Biochemist: How can an antibody Fv grip a patch of strands and loops where hydrophobic side chains, which favor burial, lie among glutamates, which favor water? That is the problem on this ATP synthase F1 subunit epsilon from Pseudomonadota.

Target: MKFTLLTPAQQLAETEATYVTVAGEAGDFGVLPGHMPLVSTLRPGGTVSVTDKDGKTETFTVSAGVAEVSPTSVVILAETATRA

Starting Fv: VH: EVQLVESGGGLVQPGGSLRLSCAASGFTSKIAIYHWVRQAPGKGLEWVAYIINYLGTTDYADSVKGRFTISADTSKNTAYLQMNSLRAEDTAVYYCARLDLSELPGRVWLFQYWGQGTLVTVSS VL: DIQMTQSPSSLSASVGDRVTITCRASQDISNYLAWYQQKPGKAPKLLIYSASSLQSGVPSRFSGSGSGTDFTLTISSLQPEDFATYYCQQDLETPLTFGQGTKVEIK

In silico complex, binder last:
């Protein structure tokens, strides 16, 4: 599945992911390919982690924003984000 | 001092078109979910559409699908509703509403801030 | 689509009365329920979100309760400024839907 991390200023990441974890406002959740569509809010100060097809994991600290999930993609839109 | 100001309402004939604008000011967050909600005279509230401004993700009520298009211009902090093929039943006050994602925990589809509305009248 | 039904459609009450308005969802919506107040000629105003959480600046005489399909808005001691129409709204999924409204009038 395609993972994209955006802020209003720039795109911070784009990769093919095997799974993603998201710090949602209602609790952390994981995304695998084929996940049902949803829009969720991010927990400010929480983390988003992405594991690529090679097994490498990146982690980001995000502010307020949304996660948009489809069966083939995860898009994180945050006001700010930093690589951990 | 946050504010939403709708404009573009007026009298139009059936089959006509109008473009509504919702100008946002005073918000510190750049990311927003904009909604249009309408209220026919003497009637209740009806959700029309939303957009997530920096993503361009949209959805519409069935009553307006294919006729209305919501859009956003992030450089102007403005959302728009292009209304085509207007019908008498589209006559309503159109409110713009916005959610600030940093202020309400875990909620996506709430109408936190409202404009004062703009009247659209579709009549021969 | 999730249908929202309010009861009653209207009510008459006196200042100081306890007022109760109910809202029923056509399916389980957990706590994804908001309440709005609308005065004539004005935009609606968010009162309560997540069924029971009071929006900032809303007087404590307003309270919300319920989960699943049955929800209640209560005004513990009605004030002159509370005469308005009240709407419930489910915020679980699109299309977003409102109850038909409850008009609270002076007796």

Structural biologist: The structures and binding effects here are a model's presumably sensible guesses, not measurements. Numbering is sequential along each chain. Every substitution is in the heavy chain, and the contact partners belong to the target.

Biochemist: What does heavy-chain T57I/P105L do?

Structural biologist: It is predicted to be strongly damaging. In CDR-H2, T57 hydrogen-bonds to target E68. Isoleucine lacks the hydroxyl and instead meets E79 in a changed pose. In CDR-H3, position 105 loses its faint touch on E25, so either substitution could be responsible.

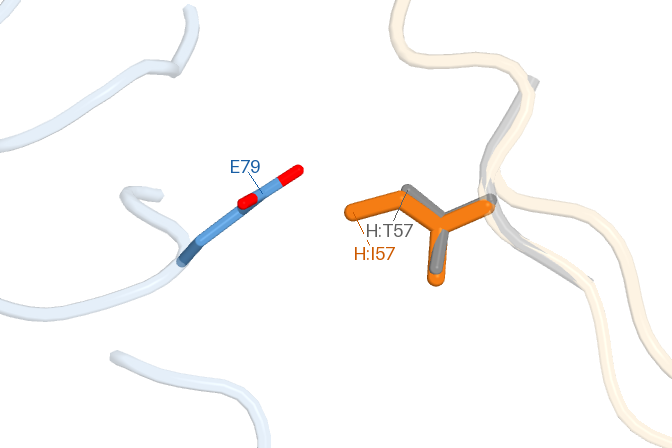
Heavy-chain T57I near target E79, with the old binder laid onto the new pose, the old side chain gray, the new orange and the target blue. The close-ups each come from a single predicted structure, whose polar contacts are dashed; the description keeps to bonds found in a majority of the models.

Biochemist: And heavy-chain Y54G/L101V?

Structural biologist: Severely damaging, by prediction. Y54 in CDR-H2 rests against target P8 and L77, and L101 in CDR-H3 covers G65 and V66. The variant cannot be placed reliably, perhaps because both patches lose nonpolar cover.

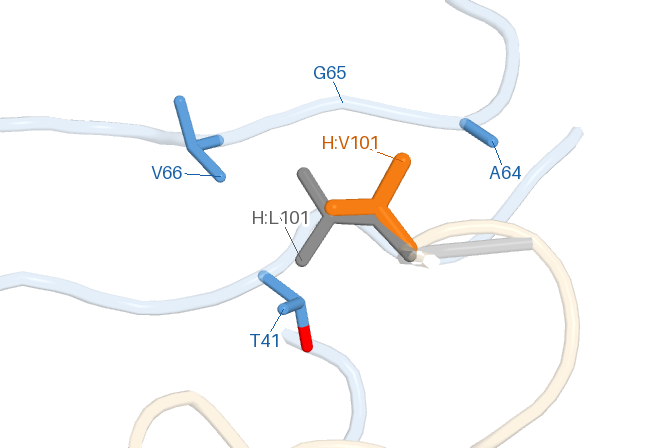
Heavy-chain L101V with target T41, A64, G65 and V66.

Biochemist: What about heavy-chain I31P/L55N?

Structural biologist: That is predicted to be very damaging, leaving the binding mode uncertain. I31 in CDR-H1 nestles among target P8, L77, A78 and E79, with a backbone hydrogen bond to E79 that proline could disrupt. Asparagine probably replaces L55 poorly against E68 and L77.

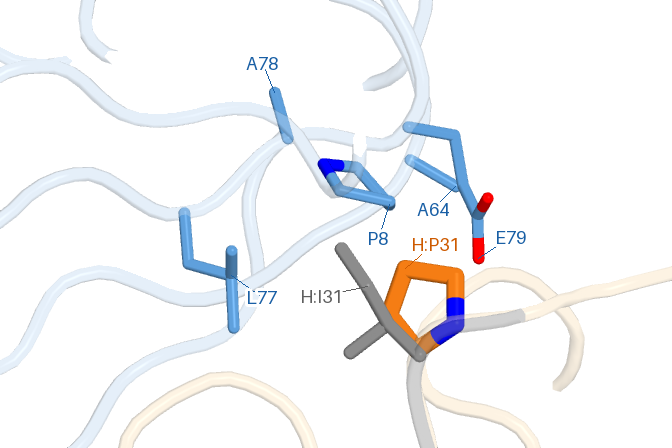
Heavy-chain I31P laid onto the earlier pose, with target P8, L77, A78 and E79.

Biochemist: How does heavy-chain Y54E/L55Y/G106S fare?

Structural biologist: The prediction is highly damaging, with no dependable pose. Charge at 54 and bulk at 55 may both suit the surface around target L77 badly. G106 only grazes E25 and T41, but its share cannot be separated.

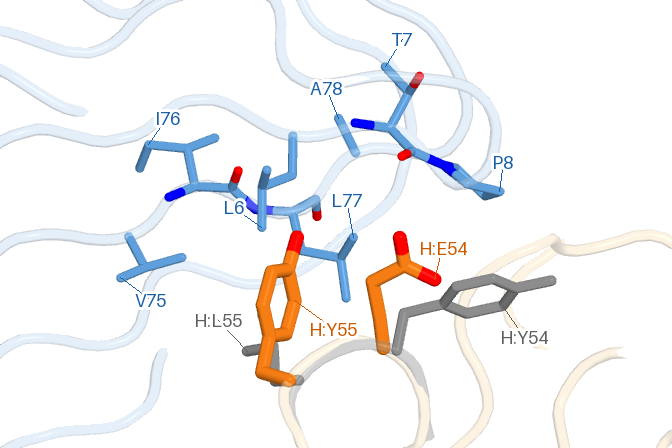
Heavy-chain Y54E/L55Y laid onto the earlier pose, with target L6, P8, V75 and L77.

Biochemist: And heavy-chain V108I/F111L, in CDR-H3?

Structural biologist: This is predicted to be advantageous and becomes the working design. V108 only brushes target V39, S40 and T41, whereas the longer isoleucine settles against them, although heavy-chain L101 loses V66. Neither residue at 111 keeps a target contact, but an indirect contribution is possible.

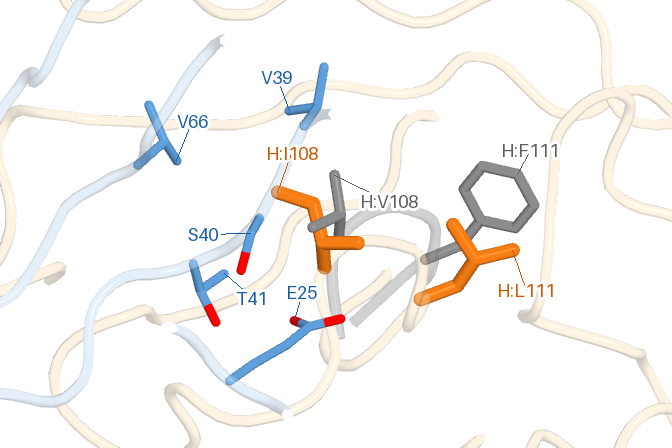
Heavy-chain V108I/F111L with target V39, S40 and T41.

Biochemist: What comes of heavy-chain K30N/L99F?

Structural biologist: It is predicted to be strongly damaging, which the contacts do not explain. In CDR-H1, N30 retains the contact with target P8 and the backbone hydrogen bond to E79, and adds another bond to E79. Position 99 in CDR-H3 has no lasting contact either way.

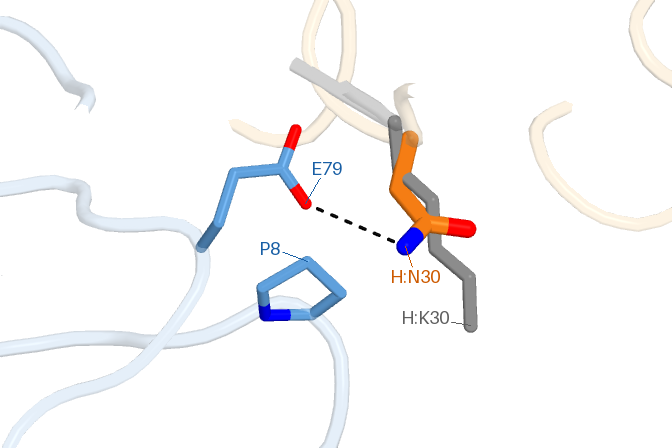
Heavy-chain K30N with target P8 and E79.

Biochemist: And heavy-chain L104F/I108V?

Structural biologist: The pair is predicted to be advantageous and is carried forward. L104 has no stable partner, but phenylalanine reaches target R43 and P44, plausible surfaces for a flat ring. The restored V108 now lies against V39, S40 and T41, and its backbone hydrogen-bonds to E25, so that patch does not require isoleucine. Heavy-chain L55 also gains V75, and L101 regains V66.

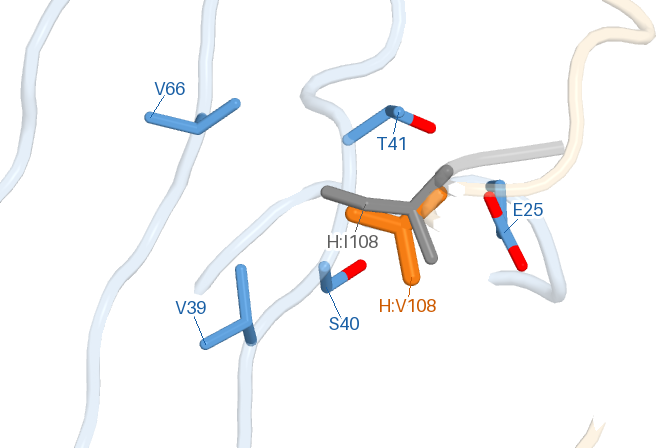
Heavy-chain I108V with target E25, V39, S40 and T41.

Biochemist: What does heavy-chain P105I/W109Y give?

Structural biologist: A variant predicted to be damaging. W109 in CDR-H3 leans on target V39, which the smaller tyrosine hardly reaches. Position 105 stays disengaged, though removing proline might loosen the loop.

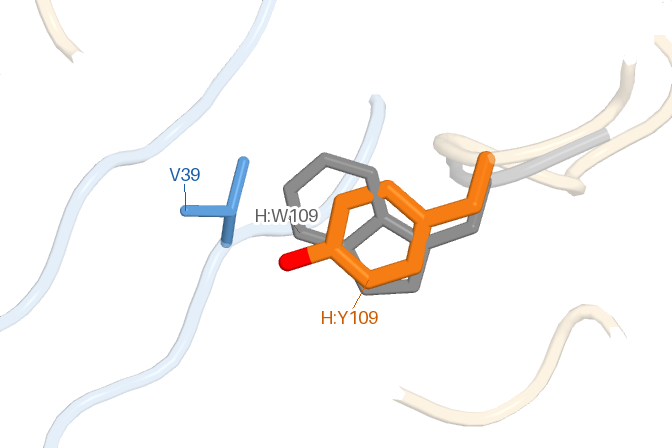
Heavy-chain W109Y with target V39.

Biochemist: And heavy-chain D100N/P105I?

Structural biologist: This too is predicted to be damaging. Neither position holds the target before or after, so the contacts offer no reason.

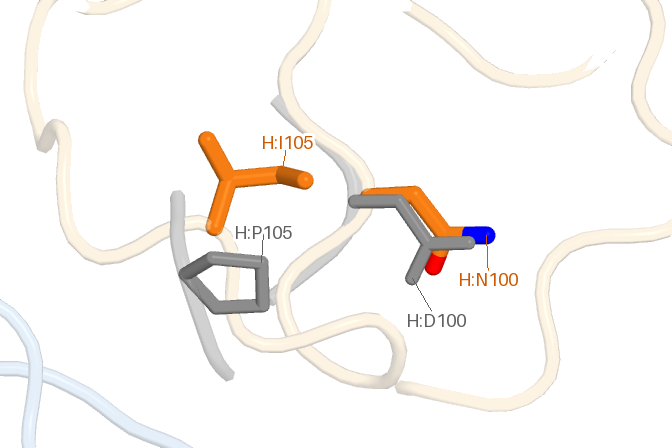
Heavy-chain D100N/P105I, with no target residue near enough to draw.

Biochemist: What about heavy-chain L99K/P105I/W109Y?

Structural biologist: It is predicted to be advantageous, and all three enter the working design. Since P105I/W109Y alone loses ground, L99K makes the difference in this background. Yet lysine, like leucine, only skims target T41, while I105 has no steady partner and Y109 just grazes V39. The gains lie elsewhere: heavy-chain F104 adds G24, and heavy-chain R107 forms a salt bridge with E25 and a hydrogen bond to the V39 backbone. Lysine may therefore act by rearranging CDR-H3.

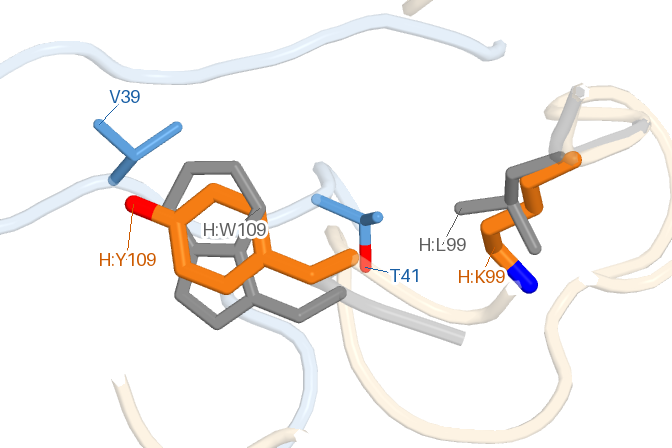
Heavy-chain L99K/W109Y with target V39 and T41.

Biochemist: How does heavy-chain I52S/V108I do?

Structural biologist: It is predicted to be severely damaging, and no trustworthy pose emerges. I52 in CDR-H2 lightly borders target V39, V66, E68 and L77, so serine may leave a polar gap. Isoleucine at 108 was part of an earlier gain, but might now disturb valine's fit against V39, S40 and T41.

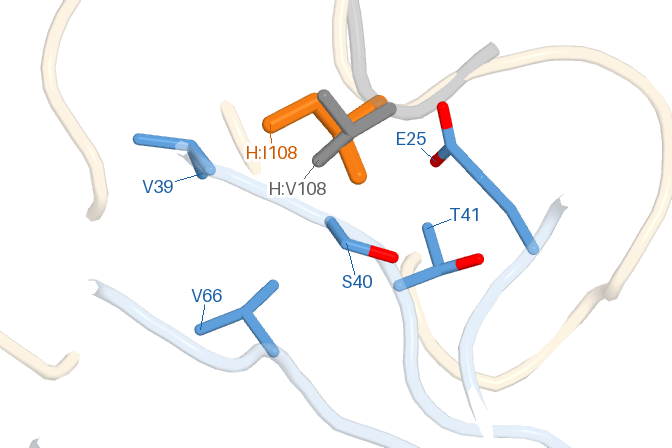
Heavy-chain V108I laid onto the earlier pose, with target E25, V39, S40 and T41.

Biochemist: And heavy-chain K99L/L111F, restoring both starting residues?

Structural biologist: The prediction is strongly damaging. Position 99 loses only a glancing touch on target T41, and 111 still has no partner. However, heavy-chain R107 loses its E25 salt bridge, F104 loses G24 and L55 loses V75, although I52 gains V39. This again suggests that K99, perhaps with L111, positions other residues.

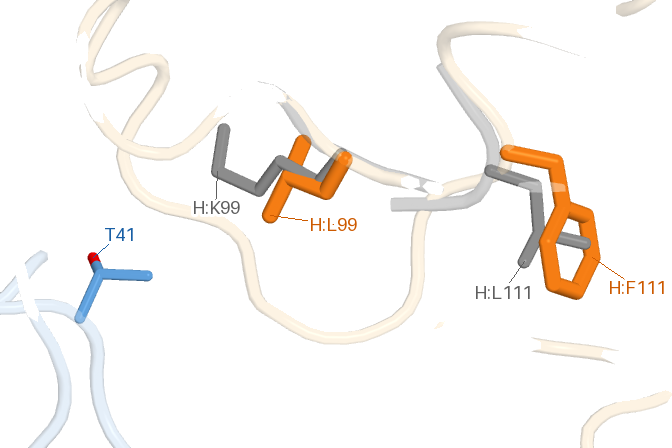
Heavy-chain K99L/L111F with target T41.

Biochemist: What happens with heavy-chain I52H/T57Y?

Structural biologist: It is predicted to be very damaging, with the placement unresolved. The small T57, hydrogen-bonded to target E68, and the aliphatic I52 nearby both become rings. Crowding around E68 is a plausible cause.

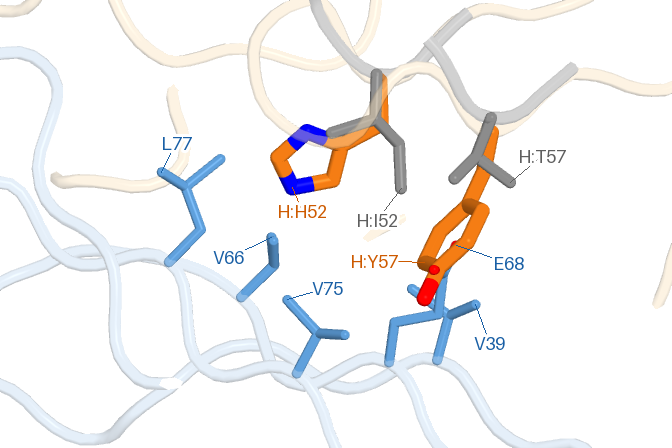
Heavy-chain I52H/T57Y laid onto the earlier pose, with target V39, V66, E68 and L77.

Biochemist: And heavy-chain F104Y/V108L?

Structural biologist: Together they are predicted to be highly damaging. Tyrosine keeps target R43 and P44 but gives up G24, E25 and L42. Leucine keeps V39, T41 and the backbone bond to E25 but loses S40. Heavy-chain L55 and L101 also lose V75 and V66, respectively, and R107 its bond to V39. The fit may be too close for an added hydroxyl, a longer branch, or both.

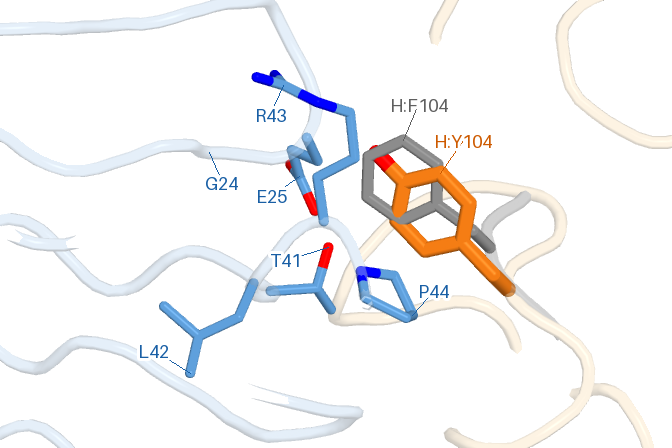
Heavy-chain F104Y with target G24, E25, L42, R43 and P44.

Biochemist: What about heavy-chain S29D/Y50A?

Structural biologist: It is predicted to be strongly damaging. S29 in CDR-H1 hydrogen-bonds to target E79, which would probably repel aspartate. The pose changes, leaving D29 near another negative charge, E68. In CDR-H2, Y50A also removes a light contact with V39.

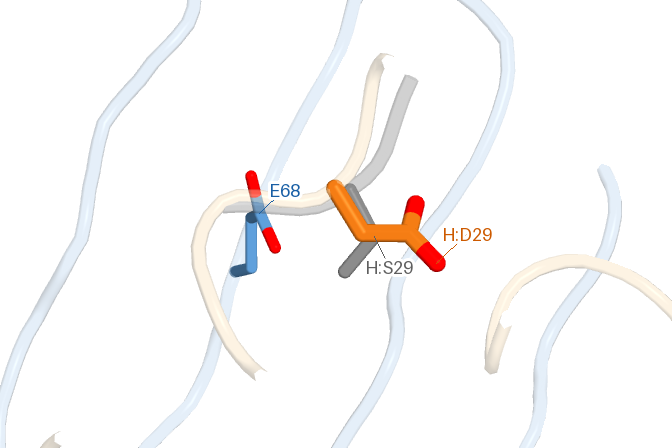
Heavy-chain S29D near target E68, with the old binder laid onto the new pose.

Biochemist: Which design comes out best overall?

Structural biologist: The one carrying heavy-chain L99K/L104F/P105I/W109Y/F111L. It is predicted to be far better than the start, with a confidently modelled interface.

Final Fv: VH: EVQLVESGGGLVQPGGSLRLSCAASGFTSKIAIYHWVRQAPGKGLEWVAYIINYLGTTDYADSVKGRFTISADTSKNTAYLQMNSLRAEDTAVYYCARKDLSEFIGRVYLLQYWGQGTLVTVSS VL: DIQMTQSPSSLSASVGDRVTITCRASQDISNYLAWYQQKPGKAPKLLIYSASSLQSGVPSRFSGSGSGTDFTLTISSLQPEDFATYYCQQDLETPLTFGQGTKVEIK

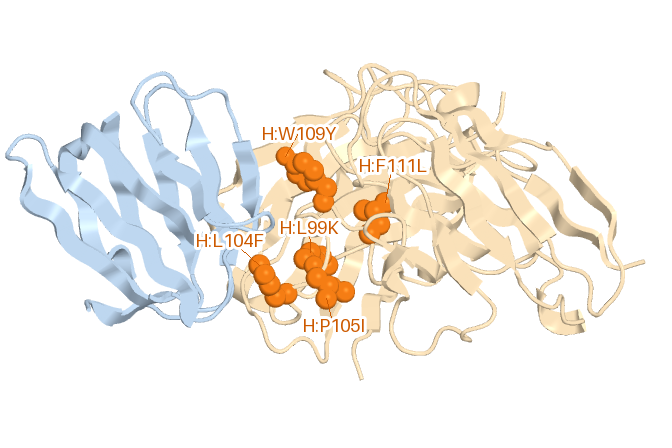
The final complex, with the target pale blue, the binder pale orange and side chains that differ from the start as orange spheres.

Biochemist: So what does this target want from a binder?

Structural biologist: The predictions favor nonpolar cover from the heavy chain: I31, Y54 and L55 around target P8, V75 and L77, L101 over G65 and V66, a compact V108 against V39 through T41, and the F104 ring across G24, E25 and L42 through P44. They also favor partners for the target's glutamates: heavy-chain S29 and the K30 and I31 backbones for E79, the T57 hydroxyl for E68, and positively charged R107 with the V108 backbone for E25. Heavy-chain K99 appears to support this arrangement indirectly.

They disfavor variants with acids at heavy-chain 29 or 54, smaller or more polar replacements for the CDR-H1 and CDR-H2 hydrophobic residues, bulk at 57, or tyrosine at 104 with leucine at 108. Those substitutions come in combinations, so each individual warning is an inference.